Reading a helical binder through single replacements

On the target's surface, one methionine is touched by four different side chains of the binder, which makes it the natural place to start reading this interface. The target is a DUF4376 domain-containing protein from bacteria, and DUF marks a family whose function has not been assigned. The binder is a 63-residue minibinder that makes its contacts mainly through two helices.

Target sequence: MSIDWTKVVTPADKFEQARERKYQEISQAYKEHVAGSVMTSLGFPMQFDMKDSLMVEGAIKIAQASGATTIYLTDAEDVTHYDIPLADAQTVLLEMSTAFAQAHAKKQLLRDDISEAQTKSDLDSISW
Starting binder sequence: MSEEEEEELEEALEFFEEMEEAFMSQLEYALEKGGGENKEKLYKIHYELIKSMALRFLEFIKE

The two are predicted to dock like this:
């Protein structure tokens, strides 16, 4: 029986596999986090992923262009809130965008830590 | 095209459809609340807004 050296997993190979697993762990945690919601200053939860913010921004721009002074928002529990003043809608947009920016920045910082890790212990200390 | 790229494209197309429906609904709401009565202007705004948001979303997912 001969050893197929192309199938041997070296210590360096094991470390890079651990790096890839940690990368996927952080990516998954980020995805789960931004799939959630943030409680807004209006007292209802909003989804806050990038596309959710684009929807709210679009609603505000449509109202501004049409001369309307209110919009509606549909919250993370699928409840629609009518007659929301534009100023309040802009505050909600800021709250959603802030939650997203914080999550995105955390993901990027953790990815930097993963890239800089030199040991399994370094990788193990990185978590969401 | 990879499986990951196919999934991203499908997600973008679904968002585009949702955005078109949502923005038309917001336009109708604005008209009911006594917004401007220039339908041609509003349809142009709706089109340009969808185009702008679609491009921003596509640029984001390419990062």
């Amino acid at each position: 029986m001969s050893i197929d050296w192309t199938k041997v997993v070296t210590p360096a190979d094991k470390f890079e596999q651990a790096r890839e697993r940690k990368y996927q762990e952080i990516s998954q945690a980020y995805k789960e986090h931004v799939a959630g919601s943030v409680m807004t200053s209006l007292g209802f939860p909003m989804q806050f992923d990038m596309k959710d913010s684009l929807m709210v921004e679009g609603a505000i721009k449509i109202a501004q262009a049409s001369g309307a002074t209110t919009i509606y928002l549909t919250d993370a529990e699928d409840v629609t809130h009518y007659d929301i003043p534009l100023a309040d809608a802009q505050t909600v947009l800021l709250e959603m965008s802030t939650a997203f920016a914080q999550a995105h920045a955390k993901k990027q910082l953790l990815r930097d830590d993963i890239s800089e890790a030199q040991t399994k212990s370094d990788l193990d200390s990185i978590s969401w | 095209m990879s499986e990951e790229e196919e999934e991203e494209l499908e997600e973008a197309l679904e968002f585009f459809e949702e955005m078109e429906e949502a923005f038309m609904s917001q336009l109708e709401y604005a008209l009911e609340k006594g917004g401007g009565e220039n339908k041609e202007k509003l349809y142009k705004i709706h089109y340009e807004l969808i185009k702008s948001m679609a491009l921003r979303f596509l640029e984001f997912i390419k990062e």

That methionine is the target's M55. In the starting model, the binder's F15, M19, A22 and F23, all on helix 1, lie against it. Further along the same helix, Y29 and K33 reach the target's D83, and S25 and Q26 hydrogen-bond with Y72. Helix 2 covers the target's helical face from A65 and S66, past I62 and K61, to L54 and M50. The site is therefore greasy in the middle, with charged and polar groups around it.

The structures here, and every change in binding described, are a computational model's predictions; nothing was observed in an experiment. Each mutant carried one replacement and was compared with the parent, meaning the best design up to that point.

1. The first mutant carried F57Y. F57 sits on helix 2 of the binder, where its ring lay against the target's K51 and L54. The replacement keeps the ring and adds a hydroxyl. The grip of the F57Y variant on the target was predicted to tighten, and by a large margin, so Y57 entered the parent. The new ring touched the same two residues, so the contacts do not explain the size of the gain. One possible reason is that a hydroxyl is more at ease than bare carbon beside a charged lysine and water.

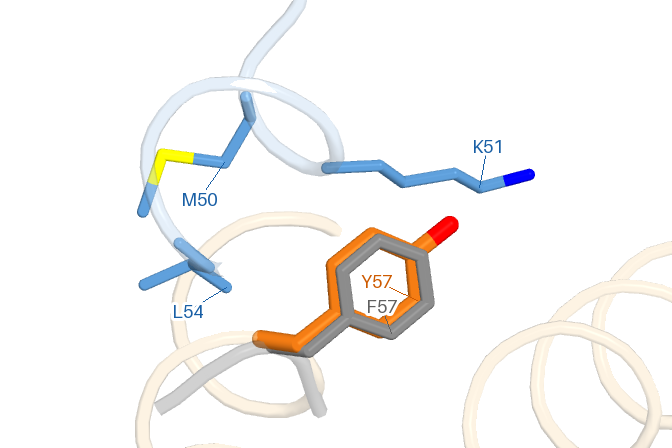
Binder replacement F57Y, with the old side chain in gray, the new one in orange and the target's M50, K51 and L54 in blue. Dashes in these pictures mark polar contacts in a single prediction; the description keeps to bonds found in a majority of the models.

2. The next mutant carried F15M. F15, on helix 1, covered the target's K51, L54 and M55 with its aromatic ring. Methionine is also greasy, but it is flexible and has no ring. Applied to this binder, F15M was predicted to be strongly detrimental to binding the target, and F15 was kept. M15 held on to K51 alone. The binder's E18 gained a salt bridge with K51 and M19 reached L54, yet these did not make up the difference. The likely reason is the loss of a broad aromatic surface over L54 and M55.

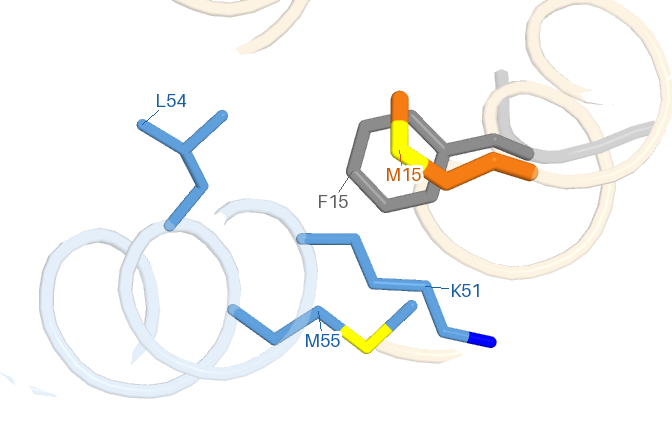
Binder replacement F15M beside the target's K51, L54 and M55.

3. This mutant carried I45W. I45, on helix 2, touched only the target's A65. Tryptophan is far larger and brings an aromatic surface with one polar NH group. Checked in silico, I45W looked like a binder upgrade, a clear one, and W45 joined Y57 in the parent. The new side chain covered K61 and I62 as well as A65. Elsewhere, E18 formed a salt bridge with the target's K51. The gain probably owes something to the greater buried surface, though the model cannot divide the credit between that and the salt bridge.

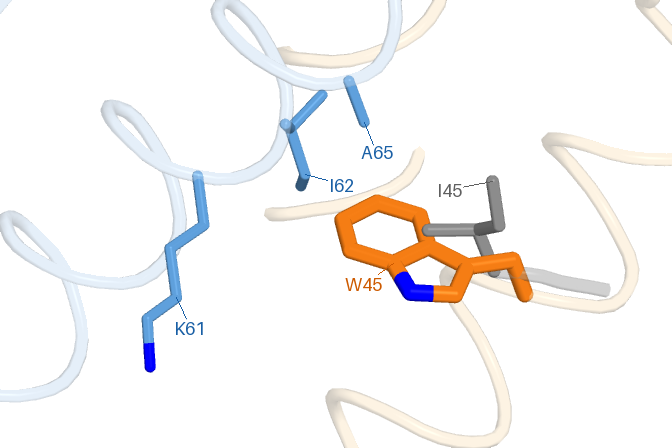
Binder replacement I45W beside the target's K61, I62 and A65.

4. Here the replacement was K33R. K33 lies near the end of helix 1 and formed a salt bridge with the target's D83. Arginine carries the same positive charge on a differently shaped group. K33R was expected to leave the complex with the target essentially unchanged, so the parent kept its lysine. R33 made the same salt bridge, which suggests that the positive charge matters more here than the group carrying it.

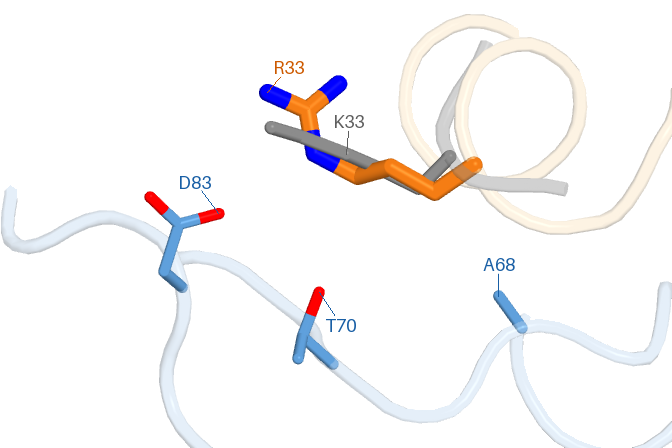
Binder replacement K33R beside the target's A68, T70 and D83.

5. The mutant carried E37Q. E37 is in the loop between the binder's helices and had no lasting contact with the target. Glutamine is similar in size but lacks the negative charge. The E37Q variant was predicted to bind the target about as well as the parent, which was left as it was. Q37 did not settle against the target either, so there was little at this position for the change to disturb.

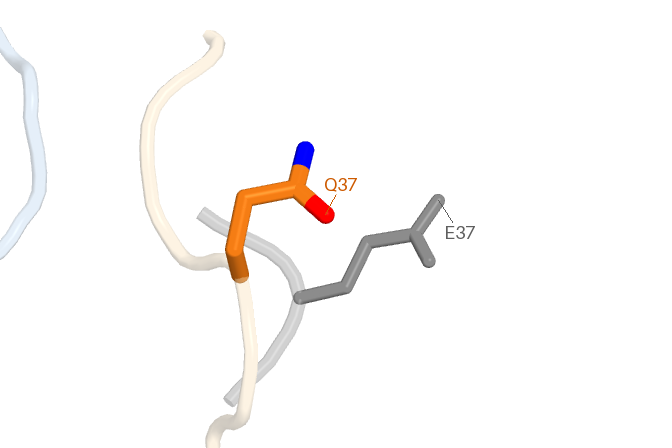
Binder replacement E37Q, with no target residue close enough to be drawn.

6. This mutant carried A30F. A30, on helix 1, made only slight contact with the target's I62, A63, S66 and A68. Phenylalanine puts a large ring where there had been a single methyl group. The grip of the A30F variant was predicted to loosen severely, and A30 stayed. F30 did gain firm contact with those four residues and with I71. But the neighbouring Y29 lost its contact with I71 and its hydrogen bond to the backbone of D83. The ring was probably too bulky for this spot, and its new contacts came at the expense of established ones.

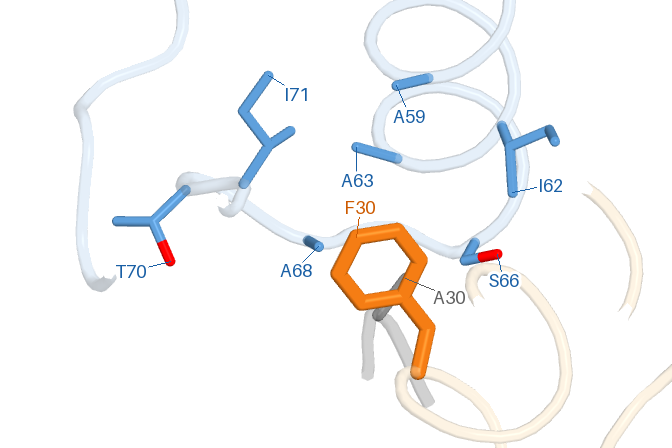
Binder replacement A30F beside the target's A59, I62, A63, S66, A68, T70 and I71.

7. The replacement was W45F, at a position already altered once. W45 covered the target's K61, I62 and A65 from helix 2. Phenylalanine is still aromatic, but it is smaller and has no NH group. Applied to this binder, W45F was predicted to be detrimental to binding the target, so the tryptophan remained. F45 touched the same three residues, while the salt bridge between E18 and the target's K51 disappeared. The smaller ring probably covers less of the surface, and isoleucine had also fallen short of tryptophan here.

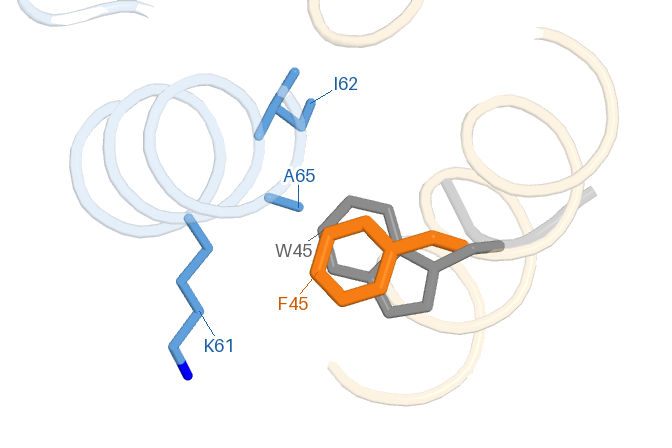
Binder replacement W45F beside the target's K61, I62 and A65.

8. This mutant carried Y57R, returning to the position of the first. Y57 lay against the target's M50, K51 and L54. Arginine is long and positively charged, and has no aromatic ring. Checked in silico, Y57R looked like a binder downgrade, and Y57 was retained. R57 kept only faint contact with the same three residues. A plausible reason is that a positive charge is poorly placed beside the target's K51, which is also positive.

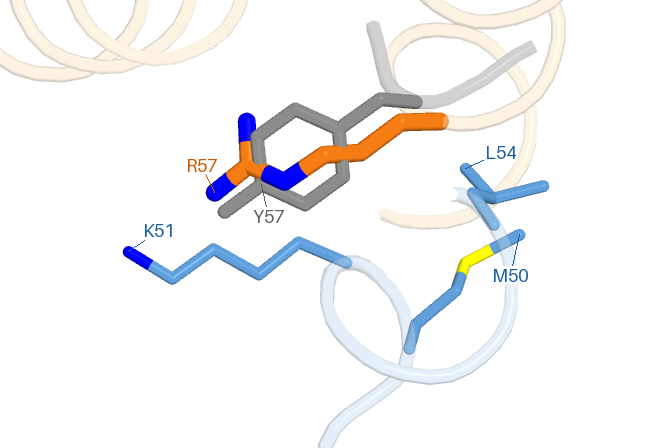
Binder replacement Y57R beside the target's M50, K51 and L54.

9. The mutant carried L42Y. L42, near the start of helix 2, rested on the target's A65 and S66. Tyrosine is larger and brings a hydroxyl. L42Y was expected to weaken the complex with the target, and the parent did not change. Y42 kept S66 but lost A65, and the binder's M53 lost its contact with G58. The bigger, more polar side chain probably suits the small A65 less well than leucine does.

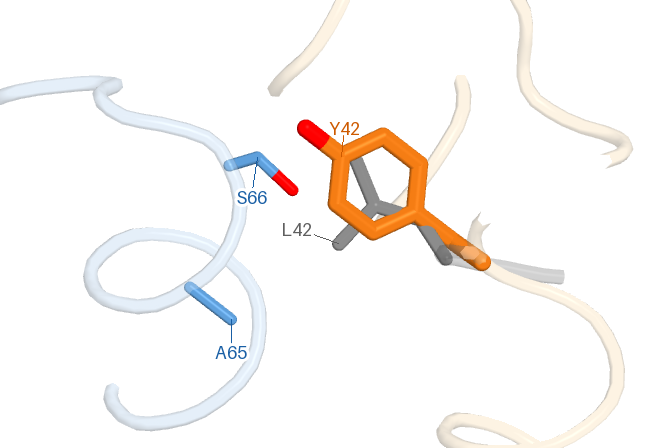
Binder replacement L42Y beside the target's A65 and S66.

10. Next came G36K. G36 is in the loop, where its backbone formed a hydrogen bond with the backbone of the target's S66. Lysine adds a long, charged side chain to a residue that had none. The G36K variant was predicted to bind the target about as well, and glycine stayed in the parent. The hydrogen bond between the backbones survived. Such a bond does not depend directly on the side chain, which probably explains why the change was tolerated.

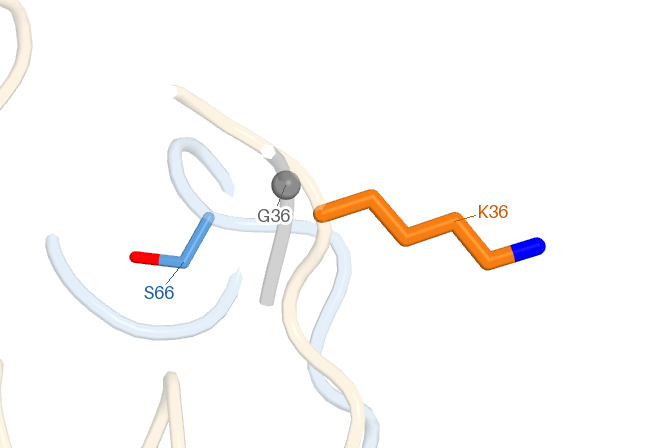
Binder replacement G36K beside the target's S66.

11. This mutant carried H46V. H46, on helix 2 next to W45, had no lasting contact with the target. Valine is smaller and purely greasy. The grip of the H46V variant on the target was predicted to tighten, a clear gain, and V46 joined Y57 and W45 in the parent. V46 now touched the target's I62, as did the binder's Q26. A greasy side chain is the natural partner for isoleucine, which is the likeliest reason for the improvement.

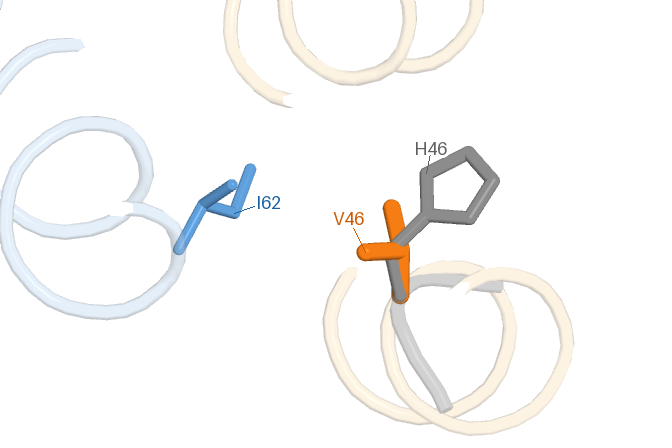
Binder replacement H46V beside the target's I62.

12. The mutant carried Q26L. Q26, on helix 1, touched the target's A59, I62 and Y72, and its side chain hydrogen-bonded to the backbone of Y72. Leucine is similar in size but cannot form that bond. Applied to this binder, Q26L was predicted to be detrimental to binding the target, so glutamine was kept. L26 still touched A59 and Y72. Gone were its hydrogen bond, the one from S25 to Y72, and Y29's contact with I71. Losing polar partners at Y72 is the probable cause.

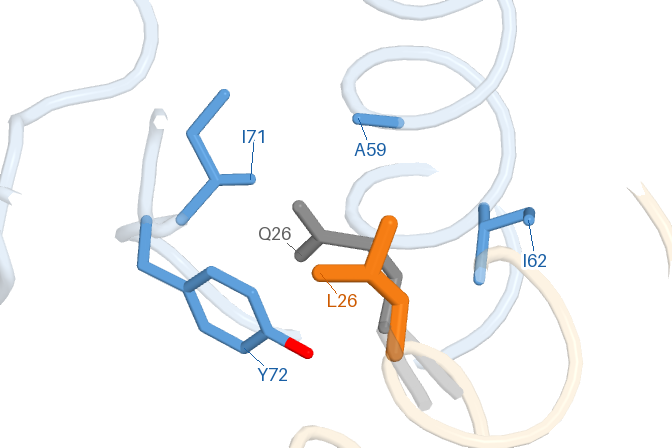
Binder replacement Q26L beside the target's A59, I62, I71 and Y72.

13. Here the replacement was M19L. M19, on helix 1, lay against the target's M55. Leucine is also greasy, but branched and less flexible. Checked in silico, M19L looked like a wash, and the methionine stayed. L19 kept the contact with M55, although Q26 let go of I62 and M53 let go of G58. One greasy side chain seems to serve as well as the other against M55.

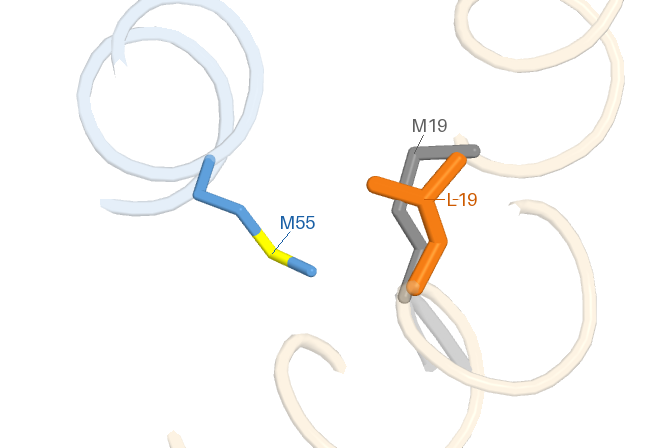
Binder replacement M19L beside the target's M55.

14. The mutant carried M53Q. M53, on helix 2, touched the target's E57 and G58. Glutamine is about as long but polar. M53Q was expected to leave the complex with the target about as strong as before, so the parent was not altered. Q53 gave up both contacts and instead hydrogen-bonded to the backbone of L54, while the binder's L49 picked up G58. The new polar bond may have offset the lost greasy contact.

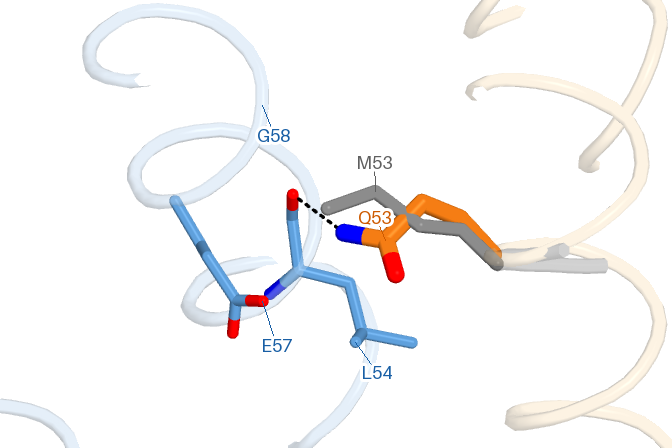
Binder replacement M53Q beside the target's L54, E57 and G58.

15. K33R was tried again, now in a parent that also had V46. K33 still formed its salt bridge with the target's D83. The K33R variant was again predicted to bind the target about as well, and lysine remained. R33 kept the salt bridge, so the earlier reading, that either positive side chain will serve, held in the newer background.

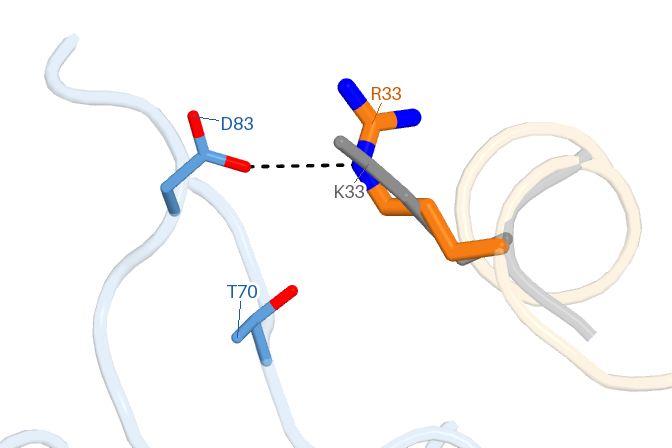
Binder replacement K33R beside the target's T70 and D83.

16. This mutant carried E63D. E63 is the binder's last residue and only grazed the target's H104. Aspartate has the same charge on a shorter side chain. The grip of the E63D variant was predicted neither to tighten nor to loosen noticeably, and E63 stayed. D63 lost even that faint touch, which suggests that the contact had contributed little.

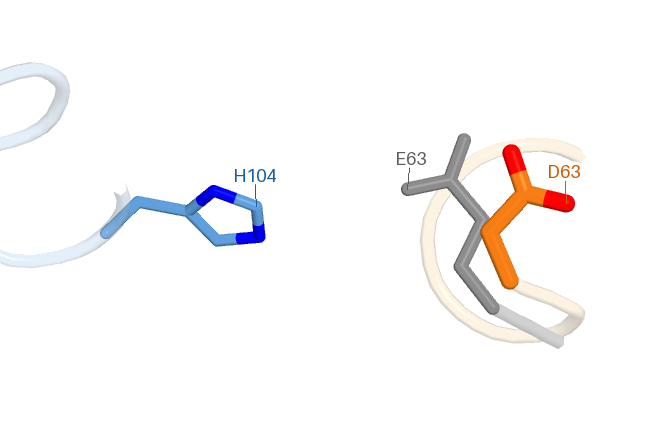
Binder replacement E63D beside the target's H104.

17. The mutant carried A22V. A22, on helix 1, lay against the target's M55. Valine is slightly larger and also greasy. Applied to this binder, A22V was predicted to be neutral for binding the target, so alanine was kept. V22 still touched M55, while Q26 lost its contact with I62. The modest extra bulk seems to have been accommodated without adding anything.

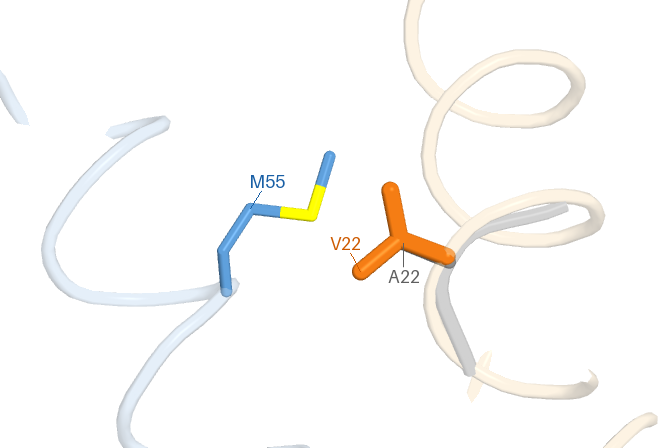
Binder replacement A22V beside the target's M55.

The best design is therefore the parent carrying F57Y, I45W and H46V, predicted to bind far better than the starting binder.

Final binder sequence: MSEEEEEELEEALEFFEEMEEAFMSQLEYALEKGGGENKEKLYKWVYELIKSMALRYLEFIKE

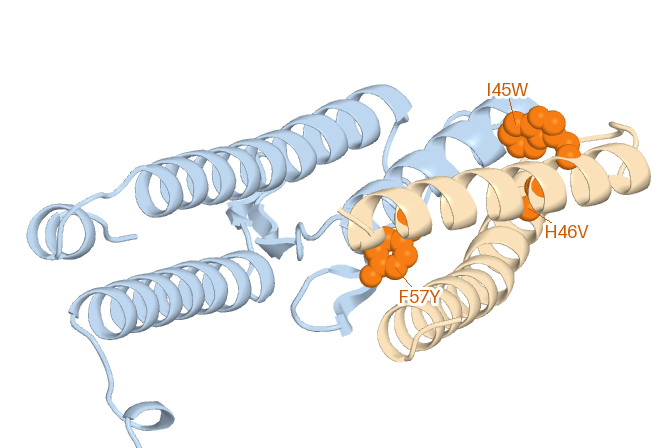
The whole final complex, with the target in pale blue, the binder in pale orange and the side chains that differ from the start as orange spheres.

What this target wants, as far as the predictions go, is a greasy, partly aromatic face with polar groups in a few definite places. On helix 1, they favor an aromatic ring at position 15, over K51, L54 and M55. Beside it, position 19 accepts methionine or leucine, and position 22 accepts alanine or valine. Position 26 should keep glutamine for its hydrogen bond at Y72, and position 33 needs a positive charge facing D83. Position 30 should stay small, because a large ring there disturbed Y29.

On helix 2, the predictions favor tryptophan at 45 over both isoleucine and phenylalanine, valine over histidine at 46, and leucine over tyrosine at 42. At position 57, tyrosine did better than phenylalanine or arginine, although the contacts do not show why the hydroxyl helped so much. Position 53 tolerates either a greasy or a polar side chain. The changes tried at 36, 37 and 63 made little difference. F23, L27, L49 and F60 also touch the target in the model, but they were never varied, so their importance is untested.

The predictions also advise against judging a mutant by its number of contacts. A30F gained several and was much worse, while M53Q lost two and held level. What a replacement disturbs among its neighbours can matter as much as what it touches itself.